Interviewer: A target tyrosine sits near a patch of leucines, with the binder's first helix lying against it. The protein is a YlbF family regulator from Latilactobacillus fuchuensis, and the design is an 86-residue minibinder.

Target: MTEEKMLALEPAIVAELDRLTTLIQANQTVQRFQAIEQTVKQHPEIAQLQTDIEAAQKEAVQAVHYNKPNAARVDNQVADQLNQQLADNPLVQEYRAALYEANATLEYMTTYLQSQIDGLDE

Starting binder: MELYEAREFLLKKGKKKFKKVVKKIRKPIKKEEEEEEEKEEKDPEDEEERKKLEKEAKKKEKEEMRLILKIIKDIIKGIFGELKDI

The predicted pose of the binder on its target:
């Protein structure tokens, strides 16, 4: 183990890092996303739609390569219809809303931290 | 509508708490610098050597704080995990 630089932190700083970790884990945006992610991840209807979309997209690519544009058009229409069914699923809608908020929160926190890092050079 | 406004309020409160903790982690460095400045006048030759030691100590503290802030950033990314669409 060659982590000696990280292990030399003062106890007071370690305590504040632990407090920060607890604060972020308790964040409602993080908890909401983690909860819905587990539900969506194991949802068989959503998994089947994803599989069918991938299959239709793959068939469309093959149709283009074998110079069959009418078949490619039909395969793309199937993929579009399945993507619409996915987007209309209320659980998918909640997942995407939670994902958007989680991404926004992560970007805020990392941008703020980067500004604090950059501020050390001034 | 009312639920949307309640979520916006809670998001702002969480951002405030986060910034407060980050600022608390940074304050120890500033505190030590102030104590060093209050020292009385000294021999000019010792003063020049002391200034060199203070500059090197401040540089070392800046690098340590940079490492700490990067650790915090990694912790946050680890907690959020992989954020990808379905």
């Amino acid at each position: 183990m060659t982590e000696e630089k990280m292990l030399a932190l003062e106890p007071a700083i370690v305590a504040e890092l632990d407090r920060l970790t607890t604060l972020i884990q308790a964040n409602q945006t993080v908890q909401r996303f983690q909860a819905i992610e587990q539900t969506v991840k194991q949802h068989p209807e959503i998994a089947q739609l994803q599989t069918d979309i991938e299959a239709a997209q793959k068939e469309a690519v093959q149709a283009v390569h074998y110079n069959k544009p009418n078949a490619a058009r039909v395969d793309n229409q199937v993929a579009d219809q399945l993507n619409q069914q996915l987007a209309d699923n209320p659980l998918v809608q909640e997942y995407r809303a939670a994902l958007y908020e989680a991404n926004a929160t992560l970007e805020y926190m990392t941008t703020y931290l980067q500004s604090q890092i950059d501020g050390l050079d001034e | 509508m009312e639920l949307y406004e309640a979520r916006e309020f809670l998001l702002k409160k969480g951002k405030k708490k986060f910034k407060k903790v980050v600022k608390k982690i940074r304050k120890p460095i500033k505190k030590e610098e102030e104590e060093e400045e209050e020292k009385e006048e000294k021999d000019p030759e010792d003063e020049e050597e002391r200034k060199k030691l203070e500059k090197e100590a401040k540089k070392k503290e800046k690098e340590e704080m940079r490492l700490i802030l990067k650790i915090i950033k990694d912790i946050i990314k680890g907690i959020f995990g992989e954020l990808k669409d379905i």

Designer: Every structure and outcome here comes from prediction, with nothing measured in a lab. Each mutant is compared with the parent sequence, the best binder so far.

Interviewer: What does methionine in place of binder Arg26 do?

Designer: Arg26 hydrogen-bonds to target Gln116. The modelled interface improves, and this becomes the parent sequence. Met26 makes no steady contact, but neighbouring Ile25 gains target Leu17 and Leu20, so the helix may sit better.

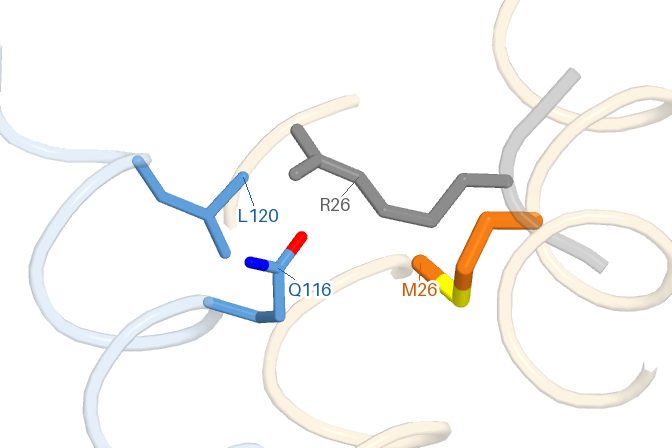
Methionine in place of Arg26 near Gln116 and Leu120, with the old side chain gray, the new orange and target residues blue. The close-ups each come from a single predicted structure, whose polar contacts are dashed; the text goes by what most predictions agree on, which may be fewer bonds.

Interviewer: And alanine in place of Lys19?

Designer: Lys19 lies against the tyrosine, target Tyr112. Predicted binding is weaker. Alanine only grazes Tyr108 and Tyr112, probably lacking the long carbon chain that covers the ring.

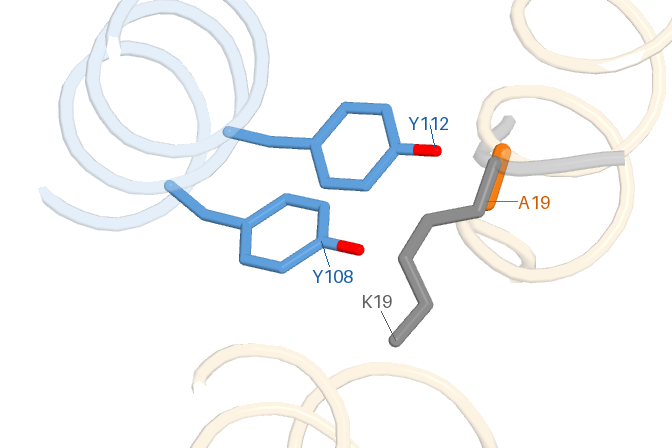
Alanine in place of Lys19, with target Tyr108 and Tyr112.

Interviewer: What about tyrosine in place of Val21, with serine in place of Asp85?

Designer: Val21 touches target Leu20, and Asp85 forms a salt bridge with target Arg96. The modelled interface deteriorates sharply, and no reliable binding arrangement emerges. Crowding by the ring or loss of the bridge could be responsible.

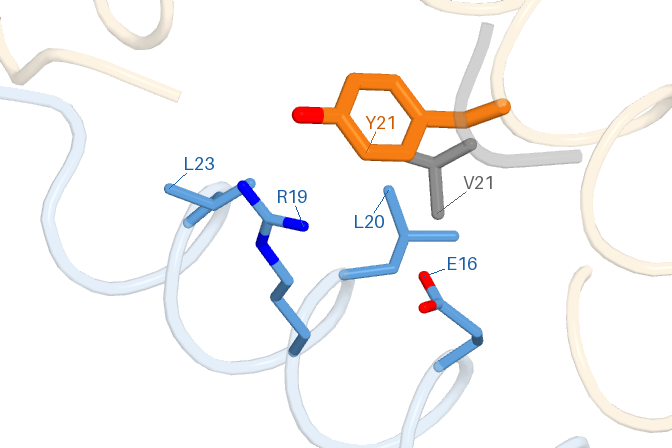
Tyrosine in place of Val21, with target Glu16, Arg19, Leu20 and Leu23.

Interviewer: Asparagine in place of Arg7, and glutamate in place of Gly14?

Designer: Arg7 pairs with target Glu101 but sits near the like-charged Arg32; Gly14 has no steady partner. Predicted binding is stronger, and both replacements are carried forward. Asn7 makes no lasting contact, Glu14 brushes target Asn27, and binder Phe18 gains target Ile24. Less repulsion or a steadier helix without glycine might explain it.

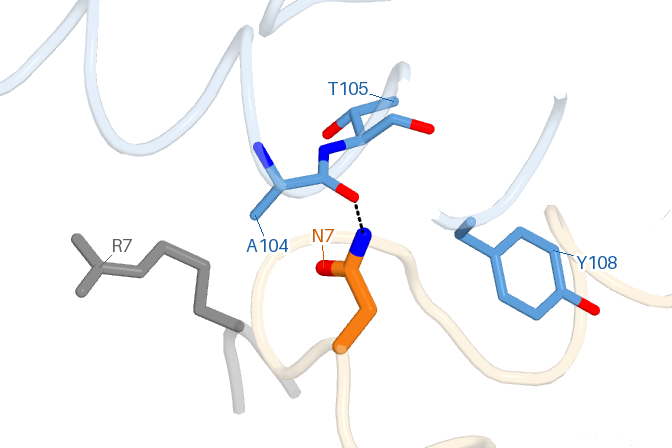
Asparagine in place of Arg7, with target Ala104, Thr105 and Tyr108.

Interviewer: How do serine in place of Leu11 and glutamine in place of Phe80 fare?

Designer: Leu11 now has no steady contact, while Phe80 rests on target Val30, Ala102, Thr105 and Leu106. Predicted binding is about the same, so the parent sequence stays. Gln80 keeps Leu106 and hydrogen-bonds to target Asn103 and Glu107, perhaps offsetting the lost ring.

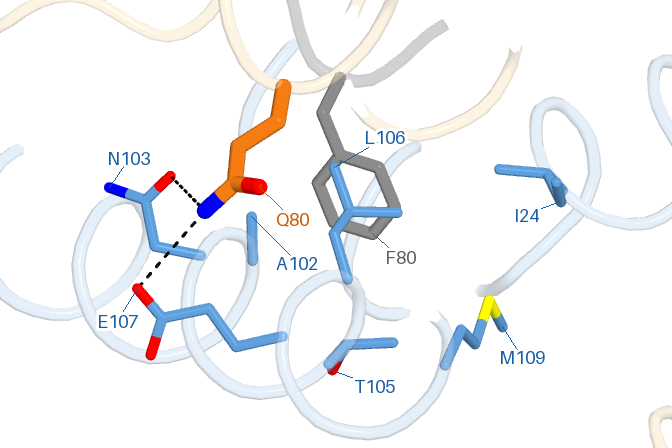
Glutamine in place of Phe80, with target Ala102, Asn103, Thr105, Leu106 and Glu107.

Interviewer: Arginine in place of Glu32?

Designer: Glu32 has no consistent partner, and the modelled interface holds level. The arginine forms a salt bridge with target Glu10, but a pair exposed to water may be worth little.

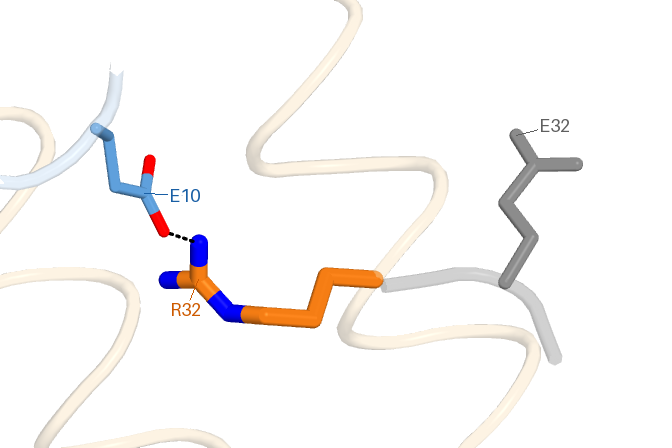
Arginine in place of Glu32, with target Glu10.

Interviewer: Glycine in place of Val21, together with lysine in place of Arg66?

Designer: Val21 meets target Leu20, and Arg66 pairs with target Asp121. Predicted binding hardly changes. Glycine only skims Leu20, while lysine preserves the salt bridge and reaches target Leu120. The valine's packing seems dispensable in this pairing.

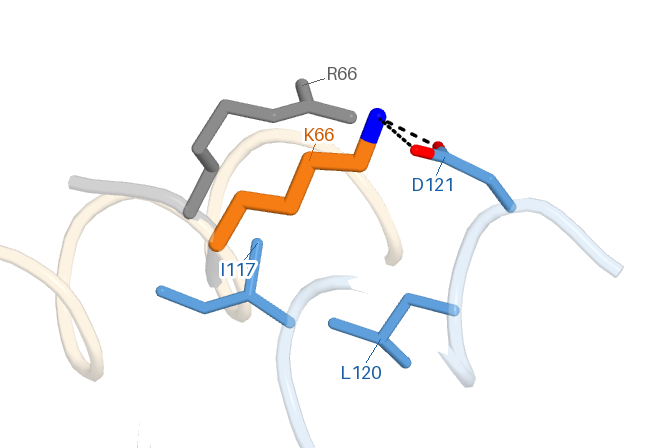
Lysine in place of Arg66, with target Ile117, Leu120 and Asp121.

Interviewer: What follows from phenylalanine in place of Ile68 and arginine in place of Leu83?

Designer: Ile68 touches target Ile13. Leu83 nestles among target Phe33, Leu99, Ala102, Asn103 and Leu106. Predicted binding is much weaker. Phe68 adds target Leu17; Arg83 hydrogen-bonds to Asn103 but loses Ala102 and Leu106. A charge in that greasy pocket is a plausible cause, though the larger ring may contribute.

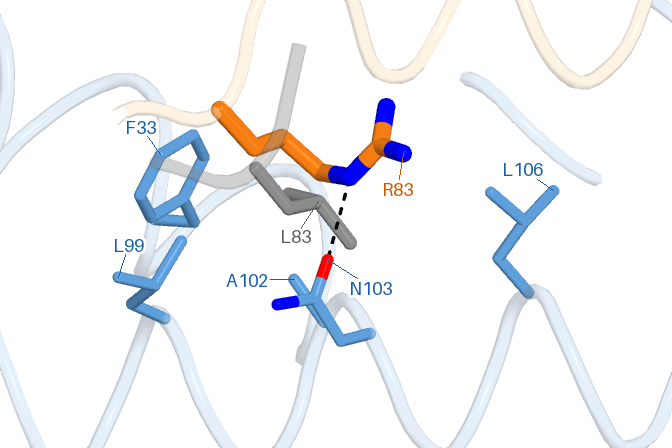
Arginine in place of Leu83, with target Phe33, Leu99, Ala102, Asn103 and Leu106.

Interviewer: Glutamine in place of Lys77?

Designer: Lys77 only brushes target Leu106 and Thr110. The modelled interface is essentially unchanged. Glutamine makes the same faint contacts, suggesting the charge matters little.

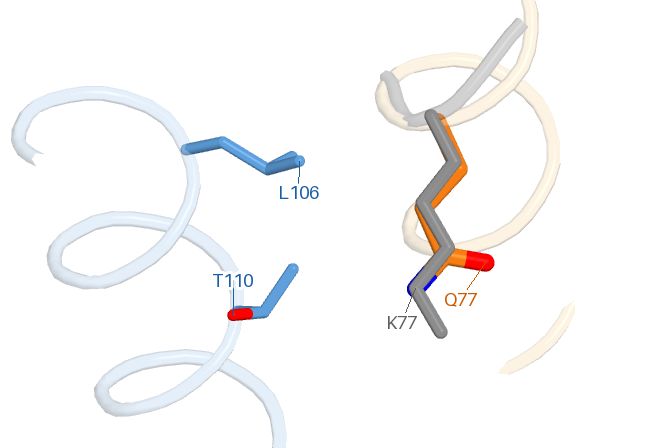
Glutamine in place of Lys77, with target Leu106 and Thr110.

Interviewer: Take glycine in place of Lys17, lysine in place of Ile29 and threonine in place of Leu83.

Designer: Lys17 lies on target Leu23, Ile29 on target Ile13, and Leu83 in its pocket. The modelled interface deteriorates. Gly17 scarcely reaches Leu23, Lys29 pairs with target Glu10, and Thr83 keeps only Phe33 and a hydrogen bond to Asn103. All three give up nonpolar packing, which the polar contacts apparently cannot repay.

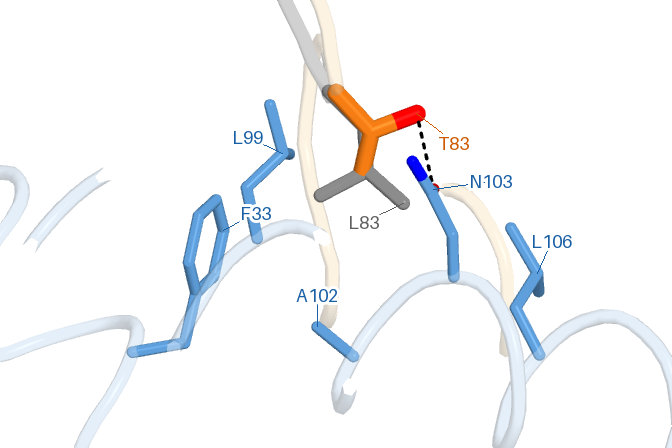
Threonine in place of Leu83, with target Phe33, Leu99, Ala102, Asn103 and Leu106.

Interviewer: And tryptophan in place of both Phe18 and Leu83, with valine in place of Lys19?

Designer: Phe18 sits among target Leu20, Ile24, Met109, Tyr112 and Leu113, with Lys19 on Tyr112 and Leu83 in its pocket. Predicted binding is far weaker. Trp18 shifts toward target Leu23, Asn27 and Thr105, Val19 touches Tyr108 and Tyr112, and Trp83 loses Leu99, Asn103 and Leu106. The tryptophans may be too bulky, though neither is tested alone.

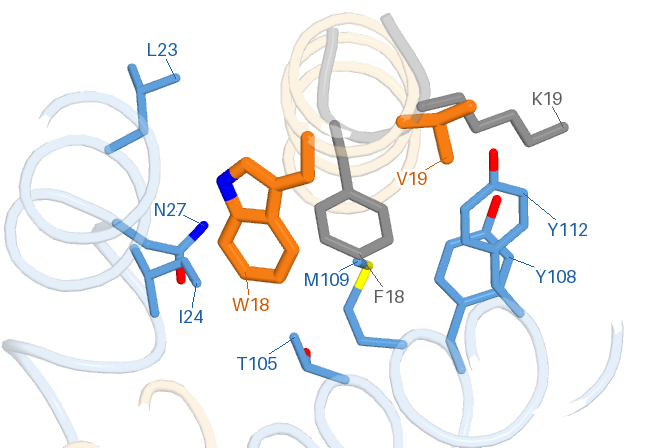
Tryptophan in place of Phe18 and valine in place of Lys19, with target Leu23, Ile24, Tyr108, Met109 and Tyr112.

Interviewer: Leucine in place of Asn7, plus proline in place of Phe9?

Designer: Neither original touches the target steadily. The modelled interface deteriorates. Leu7 grazes target Arg32, Pro9 finds no partner, and binder Ile79 loses a backbone hydrogen bond to target Gln34. The new side chains' contacts explain little, though proline could disrupt the helix.

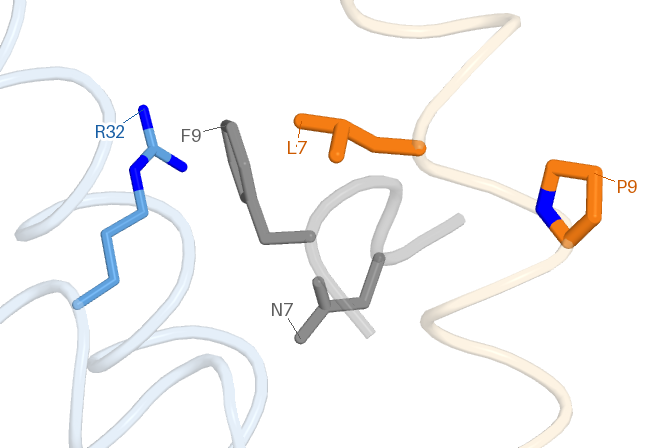
Leucine in place of Asn7 and proline in place of Phe9, with target Arg32.

Interviewer: Methionine in place of Leu3?

Designer: Leu3 makes no steady contact, and predicted binding stays much as it is. Methionine also stays clear of the target.

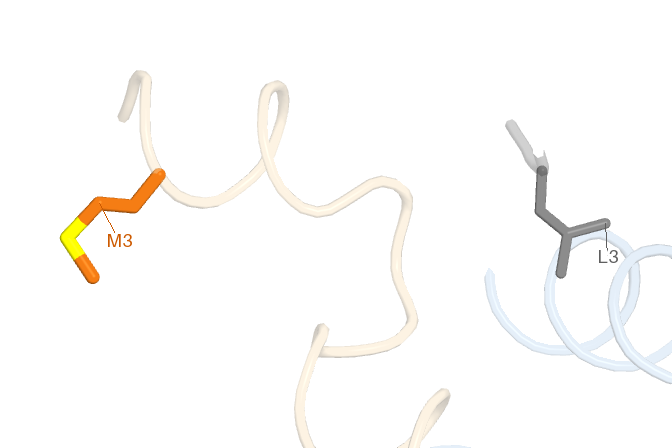
Methionine in place of Leu3, with no target residue near enough to draw.

Interviewer: What about alanine in place of Val22 and glutamine in place of Arg66?

Designer: Val22 touches target Tyr112 and Leu113, and Arg66 pairs with target Asp121. Predicted binding weakens. Ala22 loses Leu113, and Gln66 lies on target Ile117 without the salt bridge that lysine preserves. Either loss could matter.

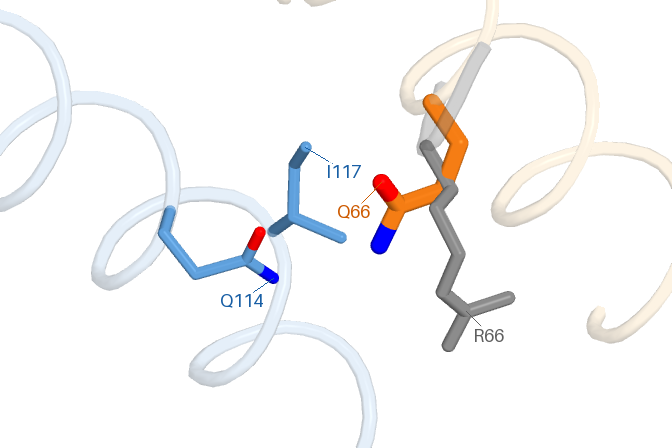
Glutamine in place of Arg66, with target Gln114 and Ile117.

Interviewer: Glutamine in place of Ala6, leucine in place of Pro28 and lysine in place of Glu36?

Designer: None of the originals has a steady target contact. The modelled interface improves, and all three enter the parent sequence. Only Leu28 engages, against target Ala12, Ile13 and Glu16. That packing and the removal of a proline from the helix are likely reasons, although the other replacements may help.

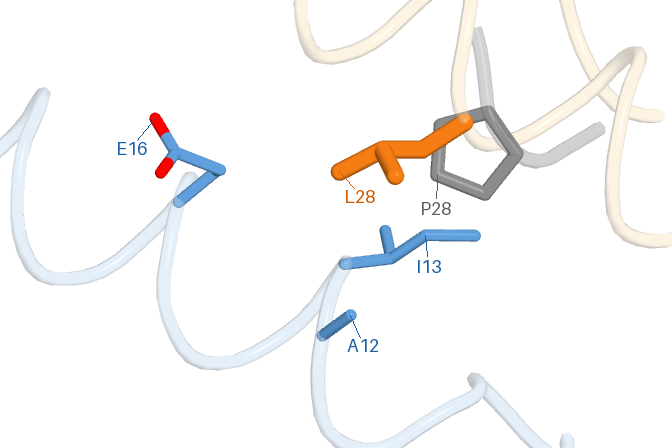
Leucine in place of Pro28, with target Ala12, Ile13 and Glu16.

Interviewer: Tyrosine in place of Lys15, glutamine in place of Phe18 and asparagine in place of Leu28?

Designer: Lys15 rests on target Tyr108, Phe18 in its hydrophobic cluster, and Leu28 on its new patch. Predicted binding is much weaker, and the binder shifts. Tyr15 lands on target Gln116, Gln18 skims Ile13, Glu16 and Leu17, and Asn28 loses contact. Making two nonpolar anchors polar probably unseats the helix.

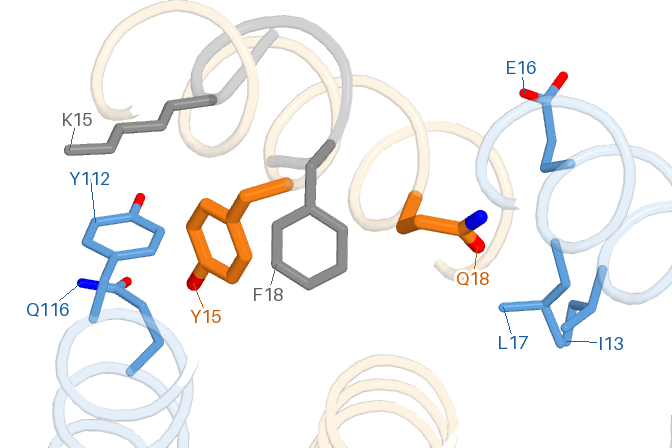
Glutamine in place of Phe18 and tyrosine in place of Lys15, with target Ile13, Glu16, Leu17, Tyr112 and Gln116.

Interviewer: Aspartate in place of Glu45, leucine in place of Ile72 and glutamine in place of Ile86?

Designer: Glu45 has no steady partner, and Ile72 touches target Leu17, Leu20 and Leu113. Ile86 tucks among target Val40, Gln50, Leu86, Val92 and Tyr95, with a backbone hydrogen bond to Gln50. The modelled interface deteriorates severely. Asp45 stays clear and Leu72 keeps the same partners, but Gln86 only grazes Tyr95 and Leu99, making the vacated pocket the likeliest cause.

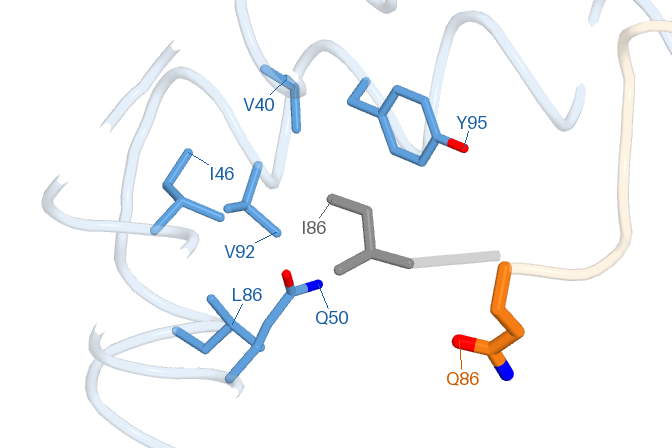
Glutamine in place of Ile86, with target Val40, Ile46, Gln50, Leu86, Val92 and Tyr95.

Interviewer: Which design is best overall?

Designer: The one carrying Gln6, Asn7, Glu14, Met26, Leu28 and Lys36. Its modelled interface is confident and far better than at the start.

Final binder: MELYEQNEFLLKKEKKKFKKVVKKIMKLIKKEEEEKEEKEEKDPEDEEERKKLEKEAKKKEKEEMRLILKIIKDIIKGIFGELKDI

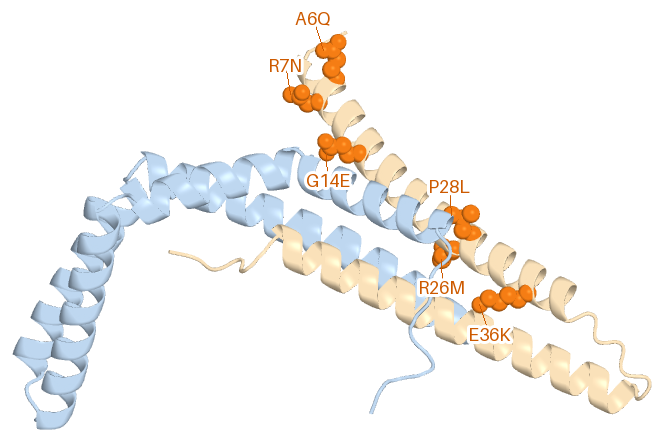
The final complex, target pale blue and binder pale orange, with changed side chains as orange spheres.

Interviewer: So what does this target want?

Designer: The predictions favor well-fitted nonpolar side chains: binder Phe18 by target Met109 and Tyr112, Leu28 by Ile13, Leu83 by Phe33 and Leu99, and Ile86 by Val92 and Tyr95. They also favor a long side chain at binder position 19 over Tyr112, and probably a positive one at 66 facing Asp121. Binder positions 3, 32, 77 and even 80 tolerate the replacements tried. Most evidence comes from combined replacements, but it argues against polar residues at those nonpolar anchors, tryptophan at 18 or 83, and proline within the first helix.